# Mutating a nanobody against a proteic killer suppression protein

The target was a proteic killer suppression protein from Alphaproteobacteria, possibly a single domain of it: MEISFGDARLCAVFNSFRLLCNSYGRDVAHSIIIRMGVLAAAPSLVTVPRKPPISLKAEEGTYSVTLARARRLRFQPWEKGNSASIELEKITAIEIIGVEA

The binder was a 124-residue nanobody, starting as: QVQLVESGGGLVQAGGSLRLSCAASRYLFGFGPRAWFRRAPGKEREFVAAIGLSDGSTYYADSVKGRFTISRDHAKNTVSLQMNSLRPEDTAVYYCAIGRDVRLAGDEGGYNYWGQGTRVTVSA

Modelled complex:
């Protein structure tokens, strides 16, 4: 999938393992690299596993996947759909919102 | 959709300078090079310069080495081309592009997103 960021700082951090470690610690940073790899390689959200350890979840028009230390990576589609979740197969471009507790 | 908007083109005398700028509408993950290409009237579009996003490596066509400098401003999501010692042969429409692989930096086919172009005219 195509992946973007809402601002310059988040983009800079996510494109540098050193900055990811400084921001989130080594374990979370390593899990971010793995999940970003999964999301980048997936043609659409339908191919992203909903089972552990990735555990894709949908919440109010946004989505998340599991990171280390019970954190989650949150993101949203580039194009807003209805308030209701629709076909994951049609979601081919996403924007990273951030890392949550 | 990613939009690229070039600016800074215009008319300049030979030996003069111009600075082109290109702004992108989204901060993209995993895209490598930002580049400038140009198209002179009646000619194919040709590579001018590229800069790698992660390591800042720069690449130049032989015809512009030592005269042109590519740079980026990550905070403004822009790439710039400082053009010095301009010649009439530099007259062209200049296009900004974003690609995925710095190893294809000189290859037009290595770029996924393109701007509309800005005209540069260098008078004798």
């Amino acid at each position: 999938m195509e992946i973007s960021f809402g601002d310059a700082r988040l983009c800079a951090v996510f494109n540098s393992f050193r900055l990811l470690c400084n921001s989130y610690g080594r374990d979370v940073a390593h899990s971010i690299i793995i999940r970003m790899g999964v999301l980048a390689a997936a043609p659409s959200l339908v191919t992203v596993p909903r089972k552990p350890p990735i555990s894709l979840k949908a919440e109010e028009g946004t989505y998340s996947v599991t990171l280390a230390r019970a954190r989650r990576l949150r993101f949203q589609p580039w194009e807003k759909g209805n308030s209701a979740s629709i076909e994951l197969e049609k979601i081919t471009a996403i924007e990273i919102i951030g890392v949550e507790a | 959709q990613v939009q690229l908007v070039e600016s800074g083109g215009g008319l300049v005398q030979a030996g003069g300078s111009l600075r082109l700028s290109c702004a992108a509408s989204r901060y993209l993950f995993g895209f490598g090079p930002r580049a400038w290409f140009r198209r002179a009237p009646g000619k194919e579009r040709e590579f001018v310069a590229a800069i790698g996003l992660s390591d800042g490596s720069t690449y130049y066509a032989d015809s512009v080495k030592g005269r042109f400098t590519i740079s980026r401003d990550h905070a403004k999501n822009t790439v710039s081309l400082q053009m010095n010692s301009l010649r009439p042969e530099d007259t062209a429409v200049y296009y900004c592009a974003i690609g995925r692989d710095v190893r294809l930096a000189g290859d037009e086919g290595g770029y996924n997103y393109w701007g509309q172009g800005t005209r540069v005219t260098v008078s004798a």

The site covered the target's N-terminal strand and loop (E2 to D7), the helical residues that follow (A8 to N15), and nearby M36, W78 and E95. Numbering is sequential along each chain, with no antibody scheme. All structures and outcomes were computed, and none was checked experimentally.

The binder relied mostly on CDR1. Its Y27 and F29 made backbone-to-backbone hydrogen bonds with target F5 and I3, while R26, L28 and framework V2 gathered around target W78. From CDR3, R100 and Y113 reached target E2. Each mutant was built on the working design, the best binder so far.

## 1. G30Y and Y113R

With G30Y and Y113R, predicted affinity was far lower, and no reliable complex emerged. Binder G30 had hydrogen-bonded through its backbone to target N15, and Y113 to target E2. Arginine could in principle suit that glutamate, so crowding at the glycine was one plausible cause.

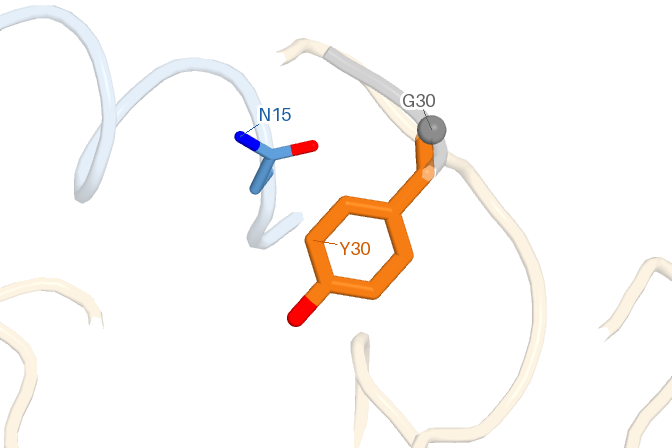
G30Y beside target N15, with the old side chain gray, the new one orange and the target blue. The close-ups each come from a single predicted structure, whose polar contacts are dashed; a bond that most other predictions lack is treated as absent in the text.

## 2. Y27W and G30Q

Y27W with G30Q scored far below the starting design. Binder Y27 had lain against target D7, A8 and C11, but this mutant's placement was uncertain. Both mutations added bulk, perhaps more than a closely seated loop could accept.

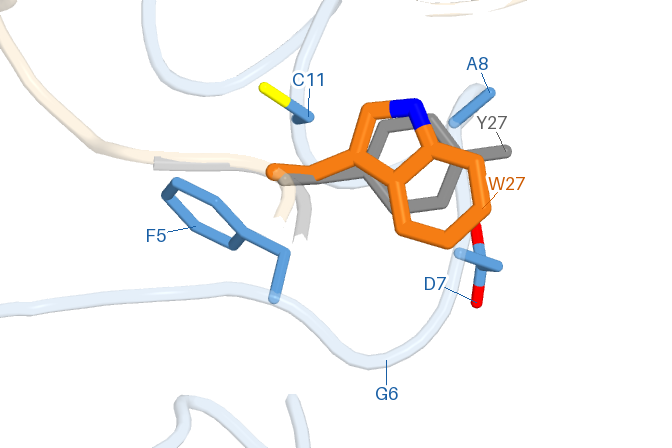
Y27W with target F5, D7, A8 and C11.

## 3. L28P and F29L

L28P and F29L were predicted to diminish binding greatly, leaving no dependable pose. Binder L28 had touched target W78, and F29 had nestled among target I3, F5, N15 and M36. Proline may have distorted the paired backbone, and leucine may have underfilled the ring's space.

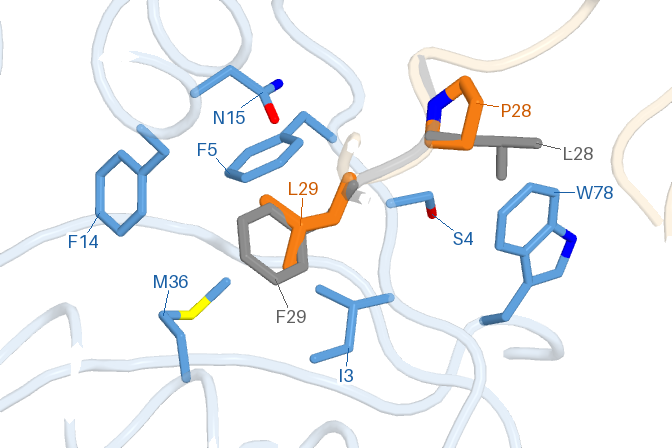
L28P and F29L near target I3, F5, M36 and W78.

## 4. R26E and F31K

The modelled interface deteriorated sharply with R26E and F31K, and the pose became unclear. Binder R26 had formed a salt bridge with target E95, whereas F31 had no persistent partner. Setting one carboxylate near another was probably unfavorable.

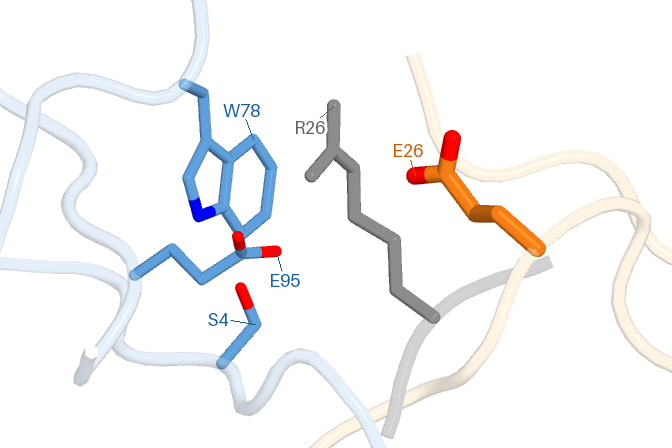
R26E overlaid on the earlier pose, with target S4, W78 and E95.

## 5. L28I and F31K

Predicted affinity decreased with L28I and F31K. Binder I28 still met target W78, and K31 leaned on target N15 and hydrogen-bonded to its backbone. However, binder R100 lost its salt bridge to target E2, which may have outweighed that gain. Since F31K also appeared in mutant 4, the steeper fall there pointed toward R26E.

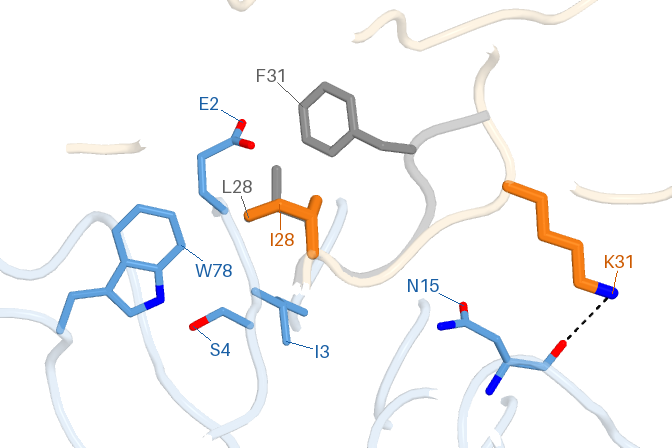
L28I and F31K with target E2, N15 and W78.

## 6. L28Y and Y113P

Combining L28Y with Y113P gave much lower predicted affinity and no trustworthy complex. Proline lacks the hydroxyl that binder Y113 could offer target E2, and tyrosine at binder position 28 may have been too large beside target W78.

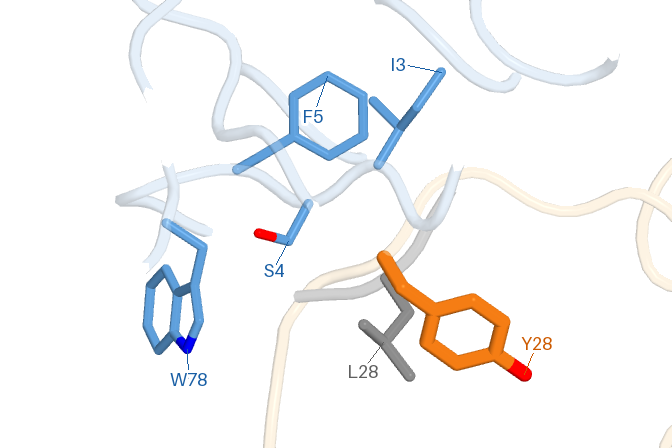
L28Y near target I3, S4, F5 and W78.

## 7. Y27N and F29S

The mutant carrying Y27N and F29S scored far below the start and could not be placed reliably. Small polar groups replaced the rings that had covered target A8 and C11 on one side and I3, F5 and M36 on the other. Backbone pairing alone was probably insufficient to hold the loop.

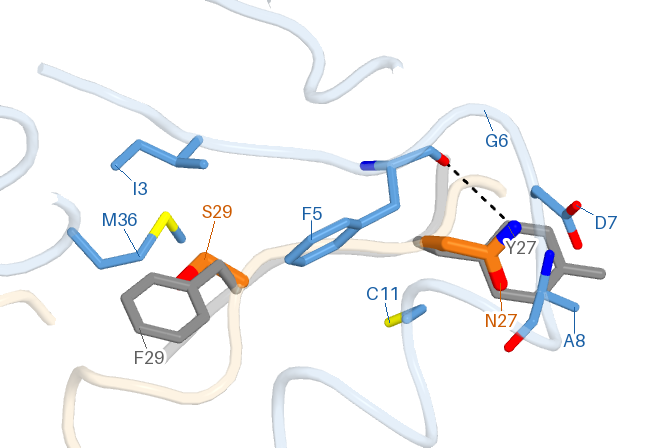
Y27N and F29S with target I3, F5, A8, C11 and M36.

## 8. F29Y and E108A

Predicted affinity increased with F29Y and E108A, and this mutant became the working design. Binder Y29 kept the backbone bond to target I3 and the same packing partners as phenylalanine. Binder position 108 had no lasting contact before or after, so the contacts did not explain the gain.

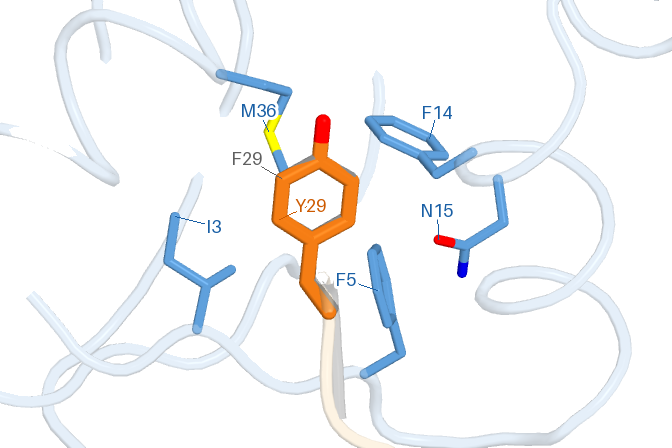
F29Y among target I3, F5, F14, N15 and M36.

## 9. G32R and P33V

G32R and P33V were predicted to boost binding, and both were carried forward. Neither position had engaged the target steadily, but R32 now hydrogen-bonded to the backbone of target N15, while V33 remained free.

The loop seemed to resettle. Binder L28 gained a backbone hydrogen bond to target N15, binder Y29 traded target N15 for F14, and framework H74 met target A8. Meanwhile, binder R26 lost its salt bridge and binder F31 lost a contact with target E2. Either mutation could have driven this, since glycine and proline both strongly influence loop shape.

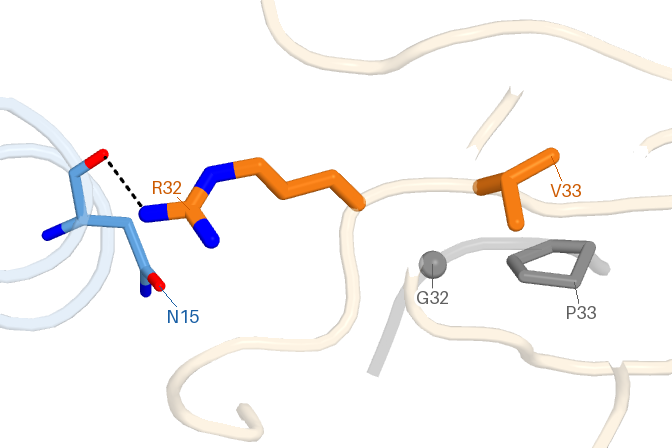
G32R and P33V beside target N15.

## 10. R32D and D107E

R32D with D107E left predicted affinity about the same, and neither was kept. Binder D32 gave up the bond to target N15, and position 107 still had no steady partner. That tolerance suggested the arginine's hydrogen bond was not the main source of the previous gain.

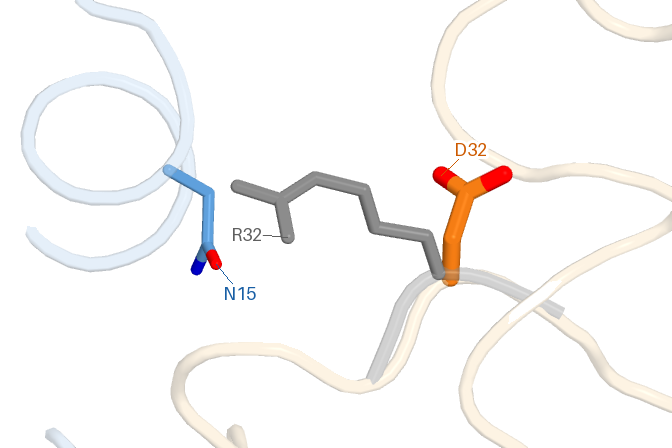
R32D beside target N15.

## 11. R26F and Y113H

After R26F and Y113H, predicted affinity decreased steeply and no convincing pose remained. Binder R26 had rested on target S4 and W78, and Y113 had both touched and hydrogen-bonded to target E2. A rigid ring may have fitted poorly in the arginine's place, and histidine may have been too short to reach the glutamate.

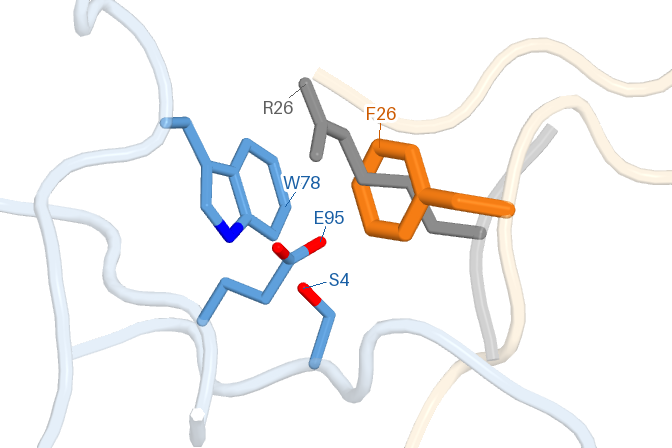
R26F superimposed on the earlier pose, with target S4, W78 and E95.

## 12. Y27F and Y113D

Y27F plus Y113D scored far below the working design. Binder F27 retained the tyrosine's contacts and added packing against target F5, but D113 no longer engaged target E2. Binder H74 also left target A8, and L28 replaced R26 against target S4. An acid near the target's glutamate seemed the likelier culprit, though it was not tested alone.

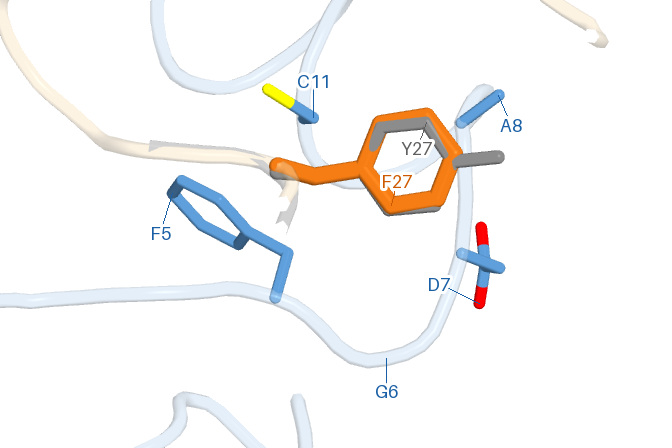
Y27F with target F5, D7, A8 and C11.

## 13. R26I and R32S

Predicted affinity was much lower with R26I and R32S, and the binding geometry was unresolved. Binder position 32 had already tolerated losing its bond to target N15. Suspicion therefore fell on isoleucine, whose short, branched side chain may not follow arginine's path along target S4 and W78.

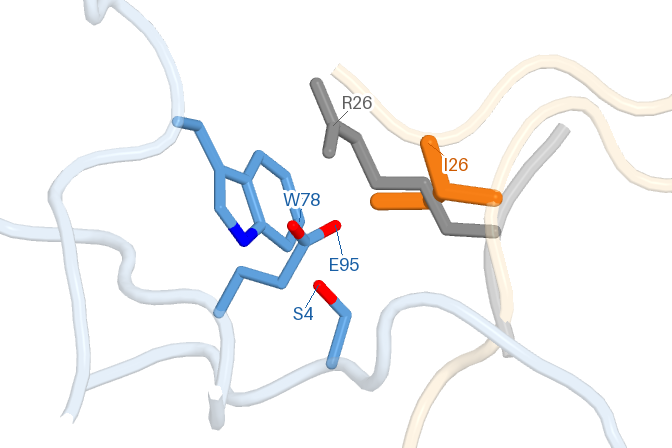
R26I overlaid on the earlier pose, near target S4, W78 and E95.

## 14. R26S and L28Y

With R26S and L28Y, the modelled interface deteriorated badly. Binder S26 hydrogen-bonded to the backbone of target F5 and Y28 touched target S4, but both positions had left target W78. The binder also lost its position 28 bond to target N15 and its contacts with target F14 (from Y29) and A8 (from H74). The new contacts were apparently poor compensation.

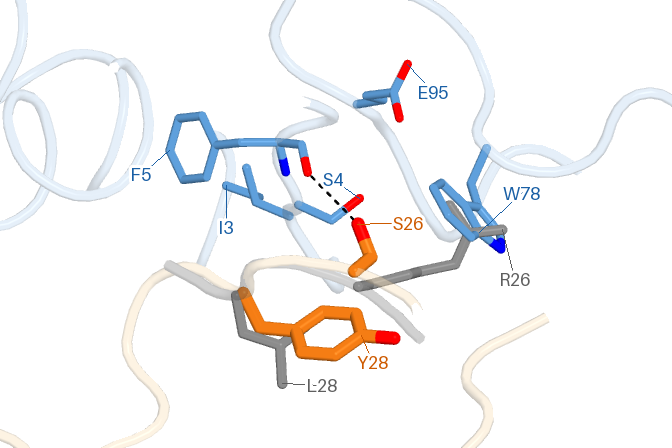
R26S and L28Y with target S4, F5, W78 and E95.

## 15. L28I and Y29R

L28I together with Y29R was predicted to diminish binding severely, with no credible pose. Binder Y29 had sat against target I3, F5, F14 and M36, a hydrophobic patch ill suited to a charge. L28I, next to target W78, may also have contributed.

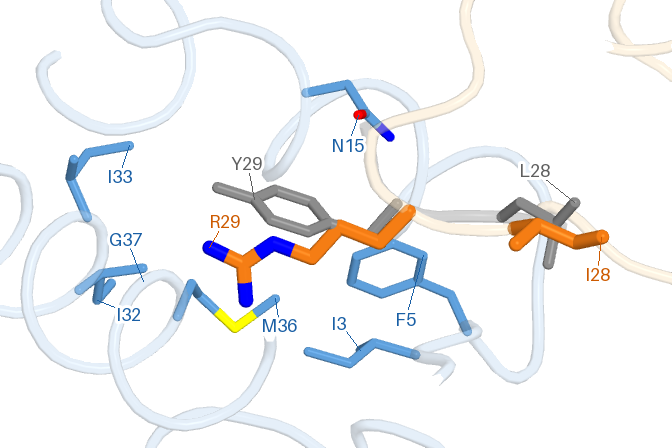
L28I and Y29R placed on the earlier pose, with target I3, F5, N15 and M36.

## 16. F31P and G52S

The modelled interface improved with F31P and G52S, and both joined the working design. Neither position contacted the target steadily, before or after. Instead, binder R32 and R100 gained salt bridges to target E2, while L28 lost its backbone bond to target N15. The effect was probably indirect, perhaps through proline restraining CDR1 or serine firming up CDR2.

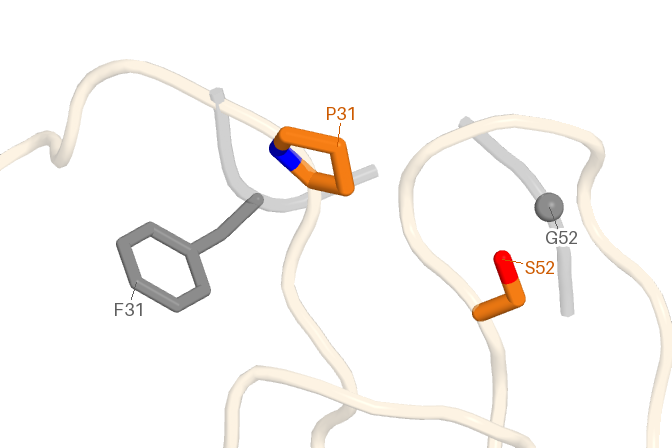
F31P and G52S, with no target residue near enough to show.

## The resulting design

The best design was mutant 16, which carried F29Y, F31P, G32R, P33V, G52S and E108A. It scored far above the start, and its interface was predicted with confidence.

Its sequence was: QVQLVESGGGLVQAGGSLRLSCAASRYLYGPRVRAWFRRAPGKEREFVAAISLSDGSTYYADSVKGRFTISRDHAKNTVSLQMNSLRPEDTAVYYCAIGRDVRLAGDAGGYNYWGQGTRVTVSA

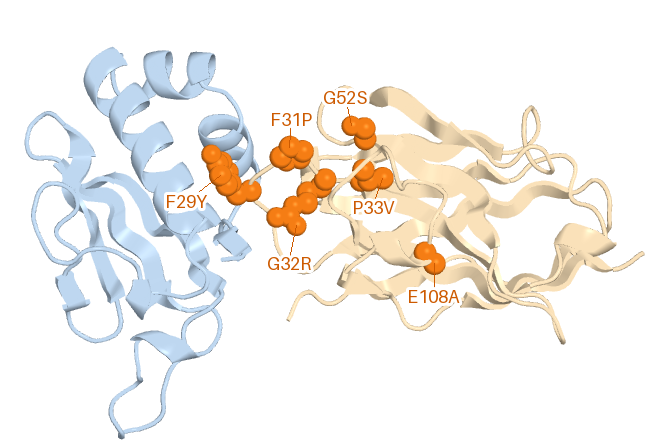
The final complex, with the target pale blue, the binder pale orange and the changed side chains as orange spheres.

## What this target wants from a binder

The predictions favored a CDR1 whose backbone paired with target I3 and F5, supported by aromatic side chains. Binder Y27 covered target G6, D7, A8 and C11, and tyrosine or phenylalanine at binder position 29 suited the patch around target I3, F5 and M36. Alongside them, binder R26 and L28 held target W78, R26 also paired with target E95, and G30 offered its backbone to target N15.

Target E2 was best served by positive charges and hydrogen-bond donors, supplied in the end by binder R32, R100 and Y113. Framework V2 and H74 added contacts at target W78 and at A8 and C11, respectively.

The predictions disfavored mutants that replaced binder R26, Y27, L28 or Y113, enlarged G30, or removed the ring at position 29. Because mutations came in pairs, these single-position preferences remain inferences. The predicted gains came from preserving the chemistry of the core contacts while changing residues that had no steady contact of their own.